Biochemist: An arginine on a strand of our target, a YciI family protein from Bacteroidota, meets all three VH loops of an antibody Fv.

Target: MKQYLLLLKGKKELDYSPEQLQKRLEEYRTWVTTIEEHYVADNRLERIGAHISQKNEITTDGPFLEAKEIIAGFIIIKATNLDEAVTISNSSPLLNYFEIYVRPMVPND

Starting Fv: VH: QVQLVESGGGLVKPGGSLRLSCAASGFTFSYYSMSWVRQAPGKGLEWVGRITDKLDGYTTDYAAPVKGRFTFSRDDSKNTLYLQMSSLKTEDTALYYCTTDNFTFFSLSNMKHYWGQGTLVTVSS VL: DIQMTQSPSSLSASVGDRVTITCRASQSVGRWFNWYQQKPGKAPKFLIYAVKRLQGGVPSRFRGSGSGTDFTLTISSLQPEDFATYYCQQEGVTTSTFGQGTKVEIK

The predicted pose of the binder on its target:
Amino acid sequence: MKQYLLLLKGKKELDYSPEQLQKRLEEYRTWVTTIEEHYVADNRLERIGAHISQKNEITTDGPFLEAKEIIAGFIIIKATNLDEAVTISNSSPLLNYFEIYVRPMVPND
Amino acid sequence: QVQLVESGGGLVKPGGSLRLSCAASGFTFSYYSMSWVRQAPGKGLEWVGRITDKLDGYTTDYAAPVKGRFTFSRDDSKNTLYLQMSSLKTEDTALYYCTTDNFTFFSLSNMKHYWGQGTLVTVSS
Amino acid sequence: DIQMTQSPSSLSASVGDRVTITCRASQSVGRWFNWYQQKPGKAPKFLIYAVKRLQGGVPSRFRGSGSGTDFTLTISSLQPEDFATYYCQQEGVTTSTFGQGTKVEIK
Repeated sequence: MKQYLLLLKGKKELDYSPEQLQKRLEEYRTWVTTIEEHYVADNRLERIGAHISQKNEITTDGPFLEAKEIIAGFIIIKATNLDEAVTISNSSPLLNYFEIYVRPMVPND
Repeated sequence: QVQLVESGGGLVKPGGSLRLSCAASGFTFSYYSMSWVRQAPGKGLEWVGRITDKLDGYTTDYAAPVKGRFTFSRDDSKNTLYLQMSSLKTEDTALYYCTTDNFTFFSLSNMKHYWGQGTLVTVSS
Repeated sequence: DIQMTQSPSSLSASVGDRVTITCRASQSVGRWFNWYQQKPGKAPKFLIYAVKRLQGGVPSRFRGSGSGTDFTLTISSLQPEDFATYYCQQEGVTTSTFGQGTKVEIK
């Protein structure tokens, strides 16, 4: 099976209550269980970072980019094809909190 | 080097109060949910409760035997986890470990449990 | 709360033996199931997470398996450093629980 990178891009509503954050955590953990056979890896990313558009043109993507431009994390899944990877991703409760970009990964031989 | 160092244990009478601390170093404390786990002398491990990290809202959950008597808090600026115990009972006598907790968002592929060496709480007349 | 029942409570074994420890949950815990090793006077050591994934640095003679409510820790060839107490843990609901432990003693 081929691997797919799911990039999680924040939505405009980033200021969630503690109760909403607890629910997000619980929903995510439950969803990962339902896709266990496809799940490979995940990690969350810090909100602070940098964008380098060309040599010496560096923009830090700190709090000012938190609304729409934050890449909050990634998930790696395995699937037989892109259609299956999209179907798996579309079932995610994370869509209540993020937009998901599904990108096929080039295999390492 | 990751370190978790508990302190504040001691002898206390039933009905008393005690505050435990856990000083963390060697990792970014604010990104970790934290737990207390206790072990009575000669007995097994017992989960006491959890406090989640900032990203998960600093929510708390407690084991039934301690709910309403124990309160978790944390100070991320001091890399410190706290356990406030009140209305202590003899059955609360245990070695109390500070640990990281895997009940967290987006870190499932690299689950790590860091443990302290524990602080002894003795509740006796 | 979810009860975790380990079996056996203790066992005696020799170096080189295959050792099997079971843990039964009172309800399904999915992948949220772990194993720990604890030696006397020491903090517990995290061995296995997500039922079967070995923590870094854990020897390949340790194997986790199972699903739903029934889980097994197997040590394929017991070594002198493996004499310890082993605990299962669930974290599939908001409150976590450990099994009672299984003491593995030298015969």

Structural biologist: That is R44. Every structure and binding effect here is computed, and none is measured. Numbering is sequential along each chain; binder residues carry VH or VL, and the rest are the target's.

Biochemist: VH L108 touches Y28, V32 and D42. Is VH L108F harmful or helpful?

Structural biologist: Harmful, by prediction. The phenylalanine finds no lasting contact, and the backbone hydrogen bond to D42 disappears. The ring probably fits poorly between helix and strand.

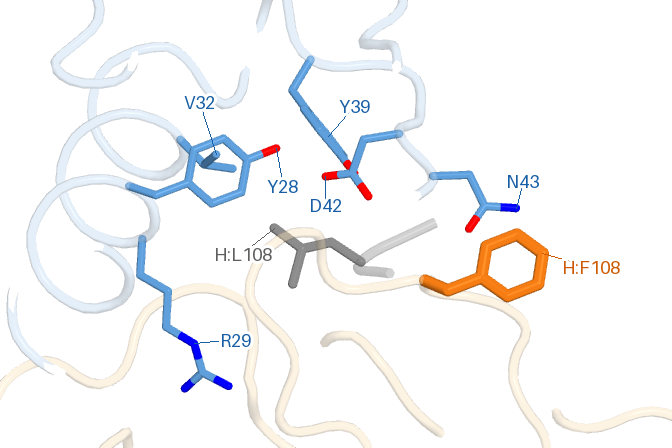
VH L108F near Y28, V32 and D42, with the old side chain gray, the new orange and target residues blue. The close-ups each come from a single predicted structure, whose polar contacts are dashed; the description keeps to bonds found in a majority of the models.

Biochemist: VH D56 touches L25, while VH F106 nestles among residues including L8, Y28 and I75. Are VH D56N and VH F106L worth making?

Structural biologist: Probably, yes. A gain is predicted, making this the current lead. The asparagine keeps L25, and the leucine keeps those hydrophobic partners and the backbone bond to R44. Neither swap can take sole credit.

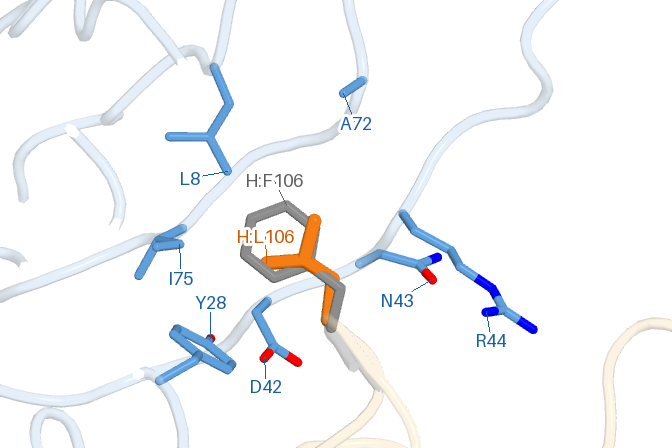
VH F106L among L8, Y28, R44 and I75.

Biochemist: VH L106 now occupies that pocket, and VH S107 makes a backbone hydrogen bond to D42. Would VH L106F with VH S107N bind weaker or stronger?

Structural biologist: Probably neither; predicted binding is roughly equal, so the lead stays. The ring touches L8 and Y28, and the asparagine keeps the D42 bond. The pocket seems to accept either hydrophobe.

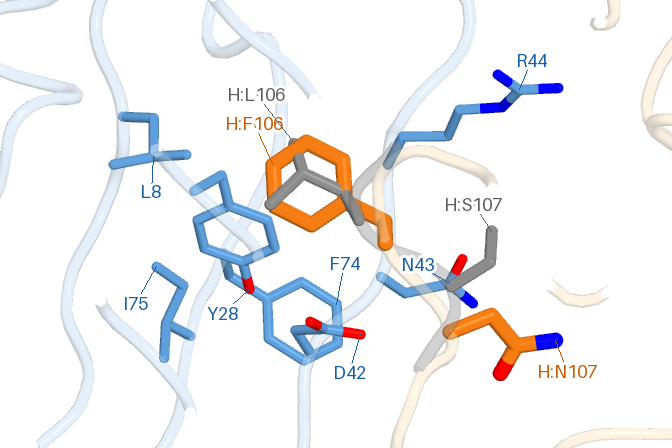
VH L106F and VH S107N near L8, Y28 and D42.

Biochemist: VH Y31 hydrogen-bonds to R44 and E46, and VH L55 leans on R44. Do VH Y31N and VH L55E cost us anything?

Structural biologist: No, modelled binding improves, and both carry forward. The asparagine keeps both bonds, while the glutamate forms salt bridges with R24 and R47. An acid plausibly suits these arginines, though its effect isn't isolated.

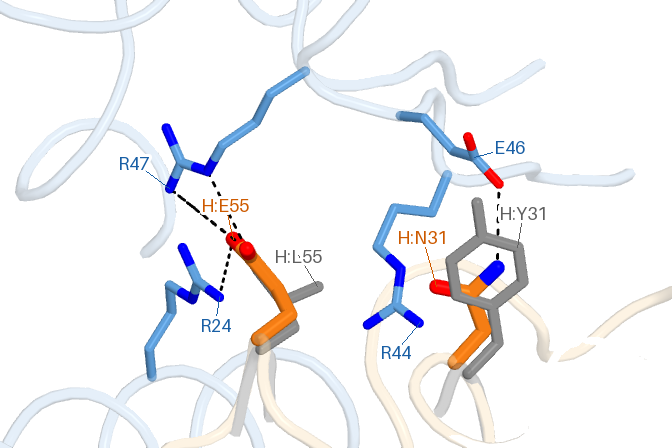
VH Y31N and VH L55E near R24, R44, E46 and R47.

Biochemist: VH S33 has no stable target contact. What's your best estimate: does VH S33W strengthen, weaken or preserve binding?

Structural biologist: Strengthens, by this prediction, and it joins the current lead. The tryptophan reaches L25, probably burying nonpolar helix surface. VL V93 also gains L25 and E26, and VH E55 trades its R24 salt bridge for one with R44.

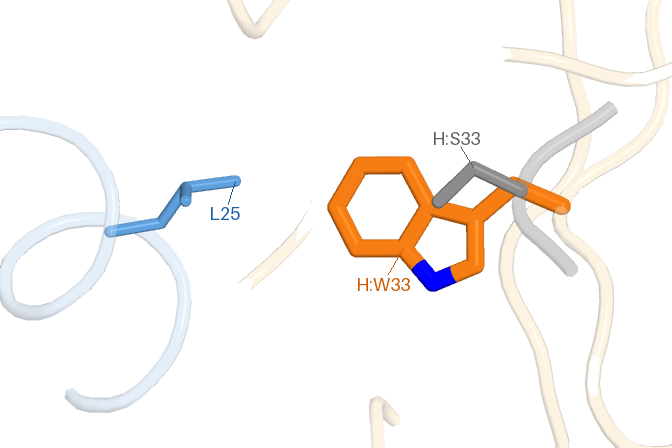
VH S33W beside L25.

Biochemist: VH F105 lies against R24, L25, Y28, L94 and F98, and VL T94 against Q22. Does the variant with VH F105N and VL T94S bind less or more avidly?

Structural biologist: Far less avidly, as modelled. The asparagine touches only R44, the serine loses Q22, and VH L106 loses its backbone bonds. I suspect the emptied hydrophobic patch, but the swaps come together.

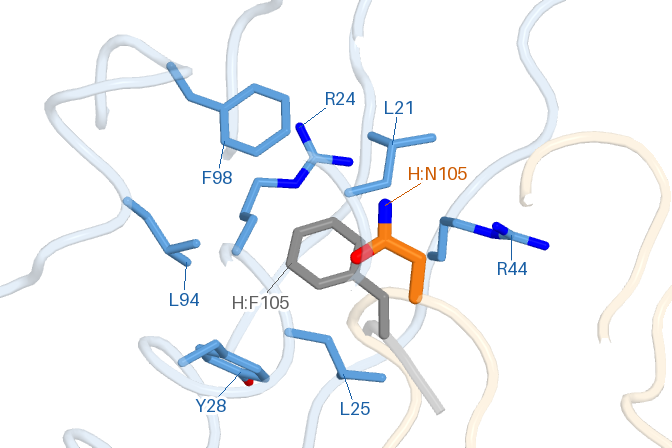
VH F105N near L25, Y28, R44, L94 and F98.

Biochemist: VH S107 bonds to D42, and VL R53 grazes Y39 and V40. Is VH S107T with VL R53K harmful or helpful?

Structural biologist: Very harmful, the prediction says. The threonine bonds to R44's backbone instead, and the lysine just brushes V40. A branched side chain might disturb the loop, but either swap could be responsible.

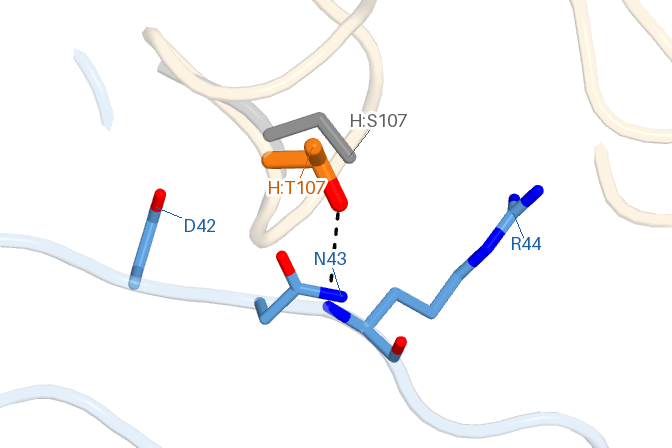
VH S107T beside D42, N43 and R44.

Biochemist: VH N31 hydrogen-bonds to E46. I'm thinking about VH N31F. Worth it?

Structural biologist: Not for binding; no real change is expected, so asparagine stays. The ring rests on E46, perhaps making up for the lost bond.

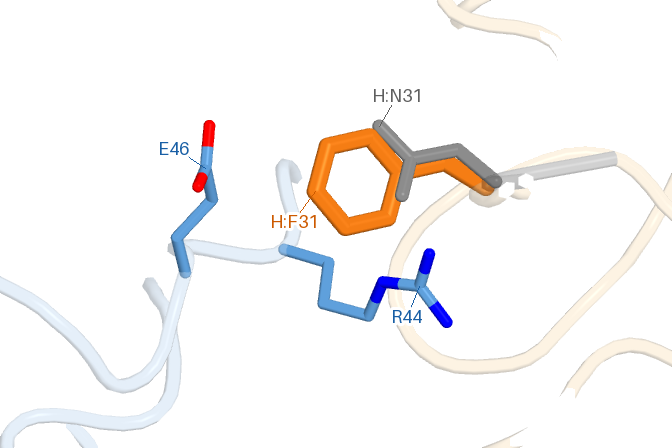
VH N31F near R44 and E46.

Biochemist: VL G92 only skims R29. Would VL G92L bind weaker than the current lead, or stronger?

Structural biologist: Much weaker, by prediction. Leucine still hardly reaches R29, while neighbouring VL V93 loses L25, E26 and R29. The loop may need glycine's small size or flexibility.

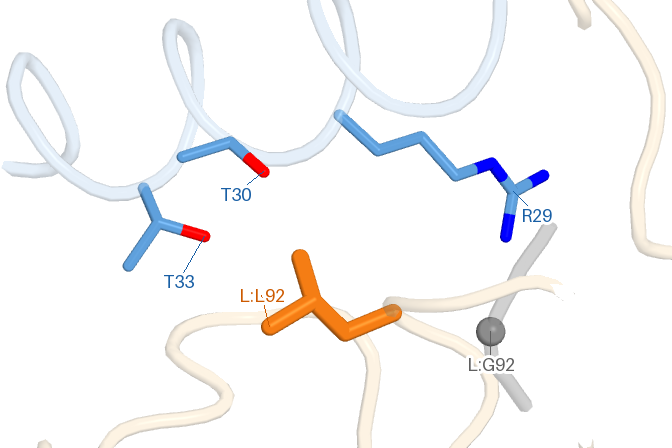
VL G92L near R29, T30 and T33, with the old binder overlaid on the new pose.

Biochemist: VH G57 makes glancing contact with P18. Does VH G57S cost us anything?

Structural biologist: Yes, computed binding falls. Serine engages P18 no better, and VL T94 loses Q22. The local contacts don't explain the drop.

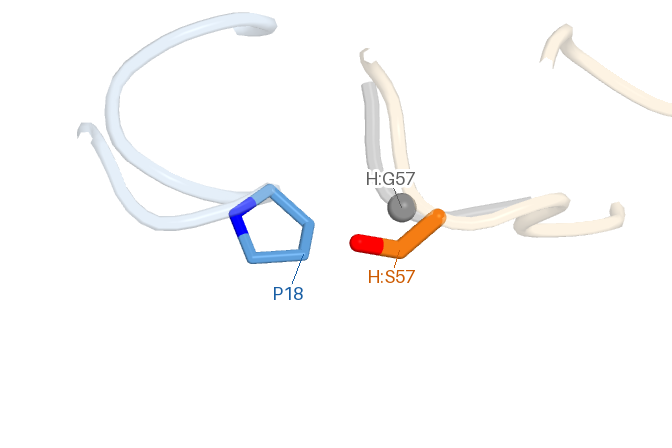
VH G57S beside P18.

Biochemist: VH T104 scarcely meets L25. Would you estimate that VH T104F strengthens, weakens or preserves binding?

Structural biologist: Weakens it sharply, as modelled. The ring does settle on L25, but VH D53 loses its salt bridge to R44, and VH L108 its packing against D42. The bulk may shift the surrounding loops.

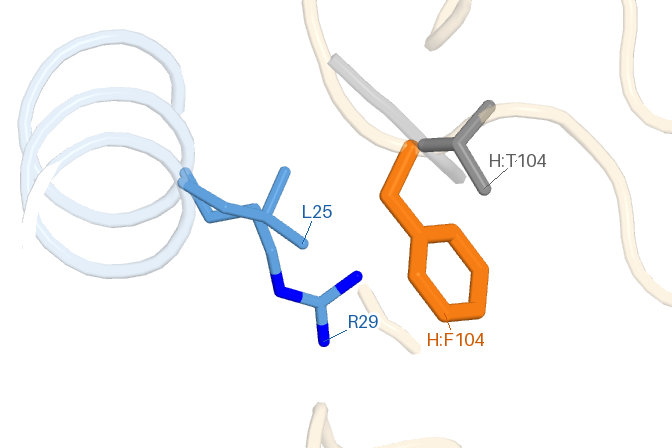
VH T104F near L25 and R29.

Biochemist: VL V93 sits on the helix at Q22, L25, E26 and R29. Does VL V93D bind less or more avidly?

Structural biologist: Far less avidly, by prediction. Aspartate holds none of those contacts, probably because its charge is unwelcome beside nonpolar L25 and acidic E26.

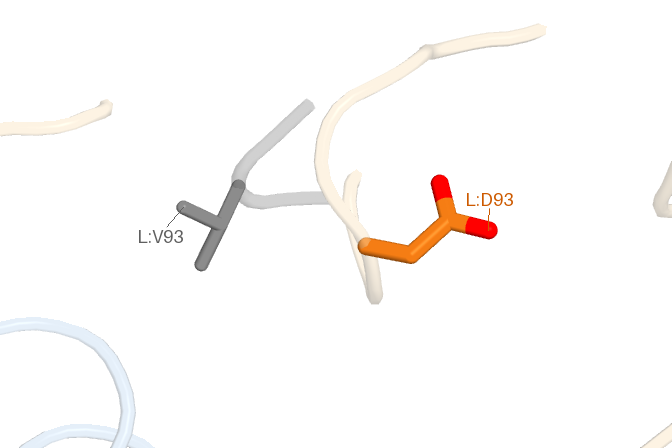
VL V93D, with the old binder overlaid on the new pose and no target residue near enough to draw.

Biochemist: VH S109 hydrogen-bonds to D42, and VH N110 to N43. Are VH S109E and VH N110D together harmful or helpful?

Structural biologist: Severely harmful, as computed. Both positions let go of the target, and VH F105 loses L25 and Y28. Repulsion from D42 is plausible, though I can't apportion blame.

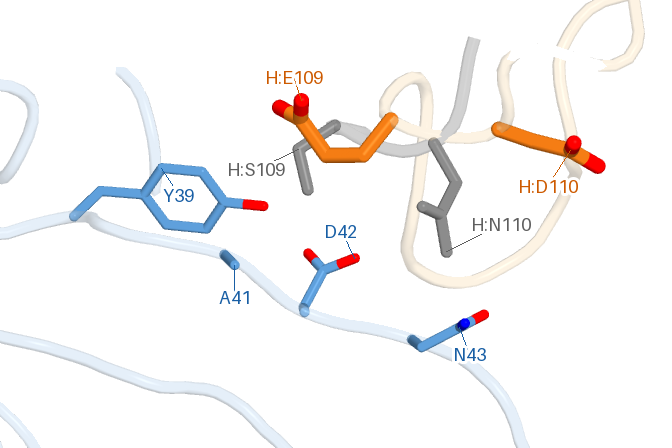
VH S109E and VH N110D near Y39, A41, D42 and N43.

Biochemist: VH F103 now only brushes L25 and R29. Is VH F103Y worth it?

Structural biologist: Not for binding; it's expected to stay about level, and the lead stands. Tyrosine touches the same pair just as lightly, so there seems to be room for its hydroxyl.

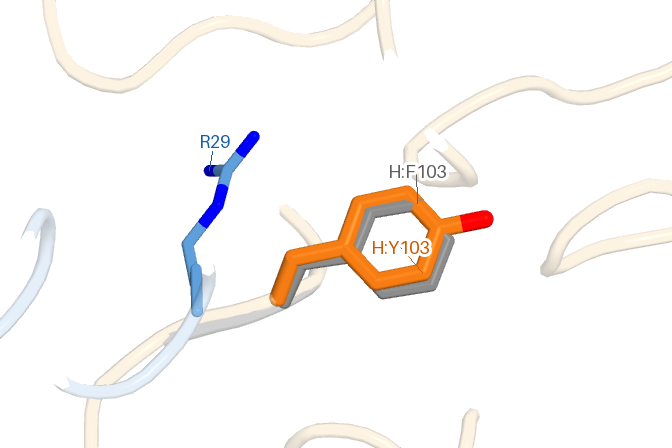
VH F103Y beside R29.

Biochemist: VH L108 is tucked against Y28, R29, V32 and D42. Would VH L108R bind weaker or stronger?

Structural biologist: Far weaker is the prediction. Arginine keeps the backbone bond to D42 but loses the packing and forms no salt bridge. Given the phenylalanine result too, this spot seems to prefer a compact aliphatic side chain.

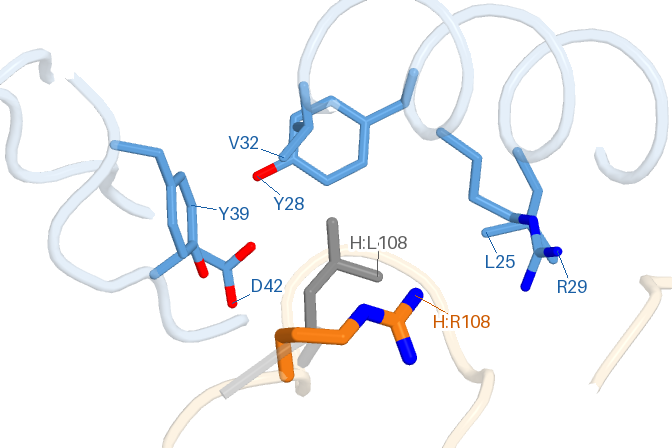
VH L108R near Y28, R29, V32 and D42.

Biochemist: Which design comes out best overall?

Structural biologist: The one carrying VH Y31N, VH S33W, VH L55E, VH D56N and VH F106L. It is predicted to bind far better than the start, with a confidently modelled interface.

Final Fv: VH: QVQLVESGGGLVKPGGSLRLSCAASGFTFSNYWMSWVRQAPGKGLEWVGRITDKENGYTTDYAAPVKGRFTFSRDDSKNTLYLQMSSLKTEDTALYYCTTDNFTFLSLSNMKHYWGQGTLVTVSS VL: DIQMTQSPSSLSASVGDRVTITCRASQSVGRWFNWYQQKPGKAPKFLIYAVKRLQGGVPSRFRGSGSGTDFTLTISSLQPEDFATYYCQQEGVTTSTFGQGTKVEIK

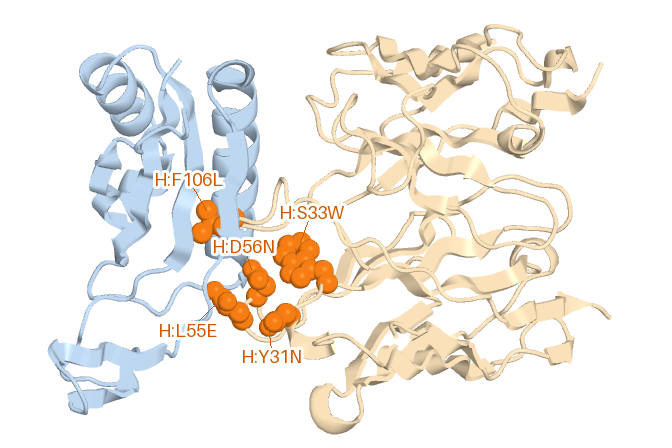
The whole final complex, with the target pale blue, the binder pale orange and side chains changed from the start as orange spheres.

Biochemist: So what does this target want from a binder?

Structural biologist: The predictions favor hydrophobic cover for the helix bearing L25 and Y28: tryptophan at VH 33, phenylalanine at VH 105, leucine at VH 108 and valine at VL 93, with leucine or apparently phenylalanine at VH 106. They also favor hydrogen bonds from VH 106–110 to the D42–R44 strand, many through the backbone, and acids at VH 53 and VH 55 facing R44. VH 31 and VH 103 tolerate the alternatives tried.

They argue against extra bulk at VH 104 or VH 108, replacing the glycines at VH 57 or VL 92, and placing acids at VL 93 or jointly at VH 109 and VH 110. A new contact seems worthwhile only if the main packing and strand bonds survive it.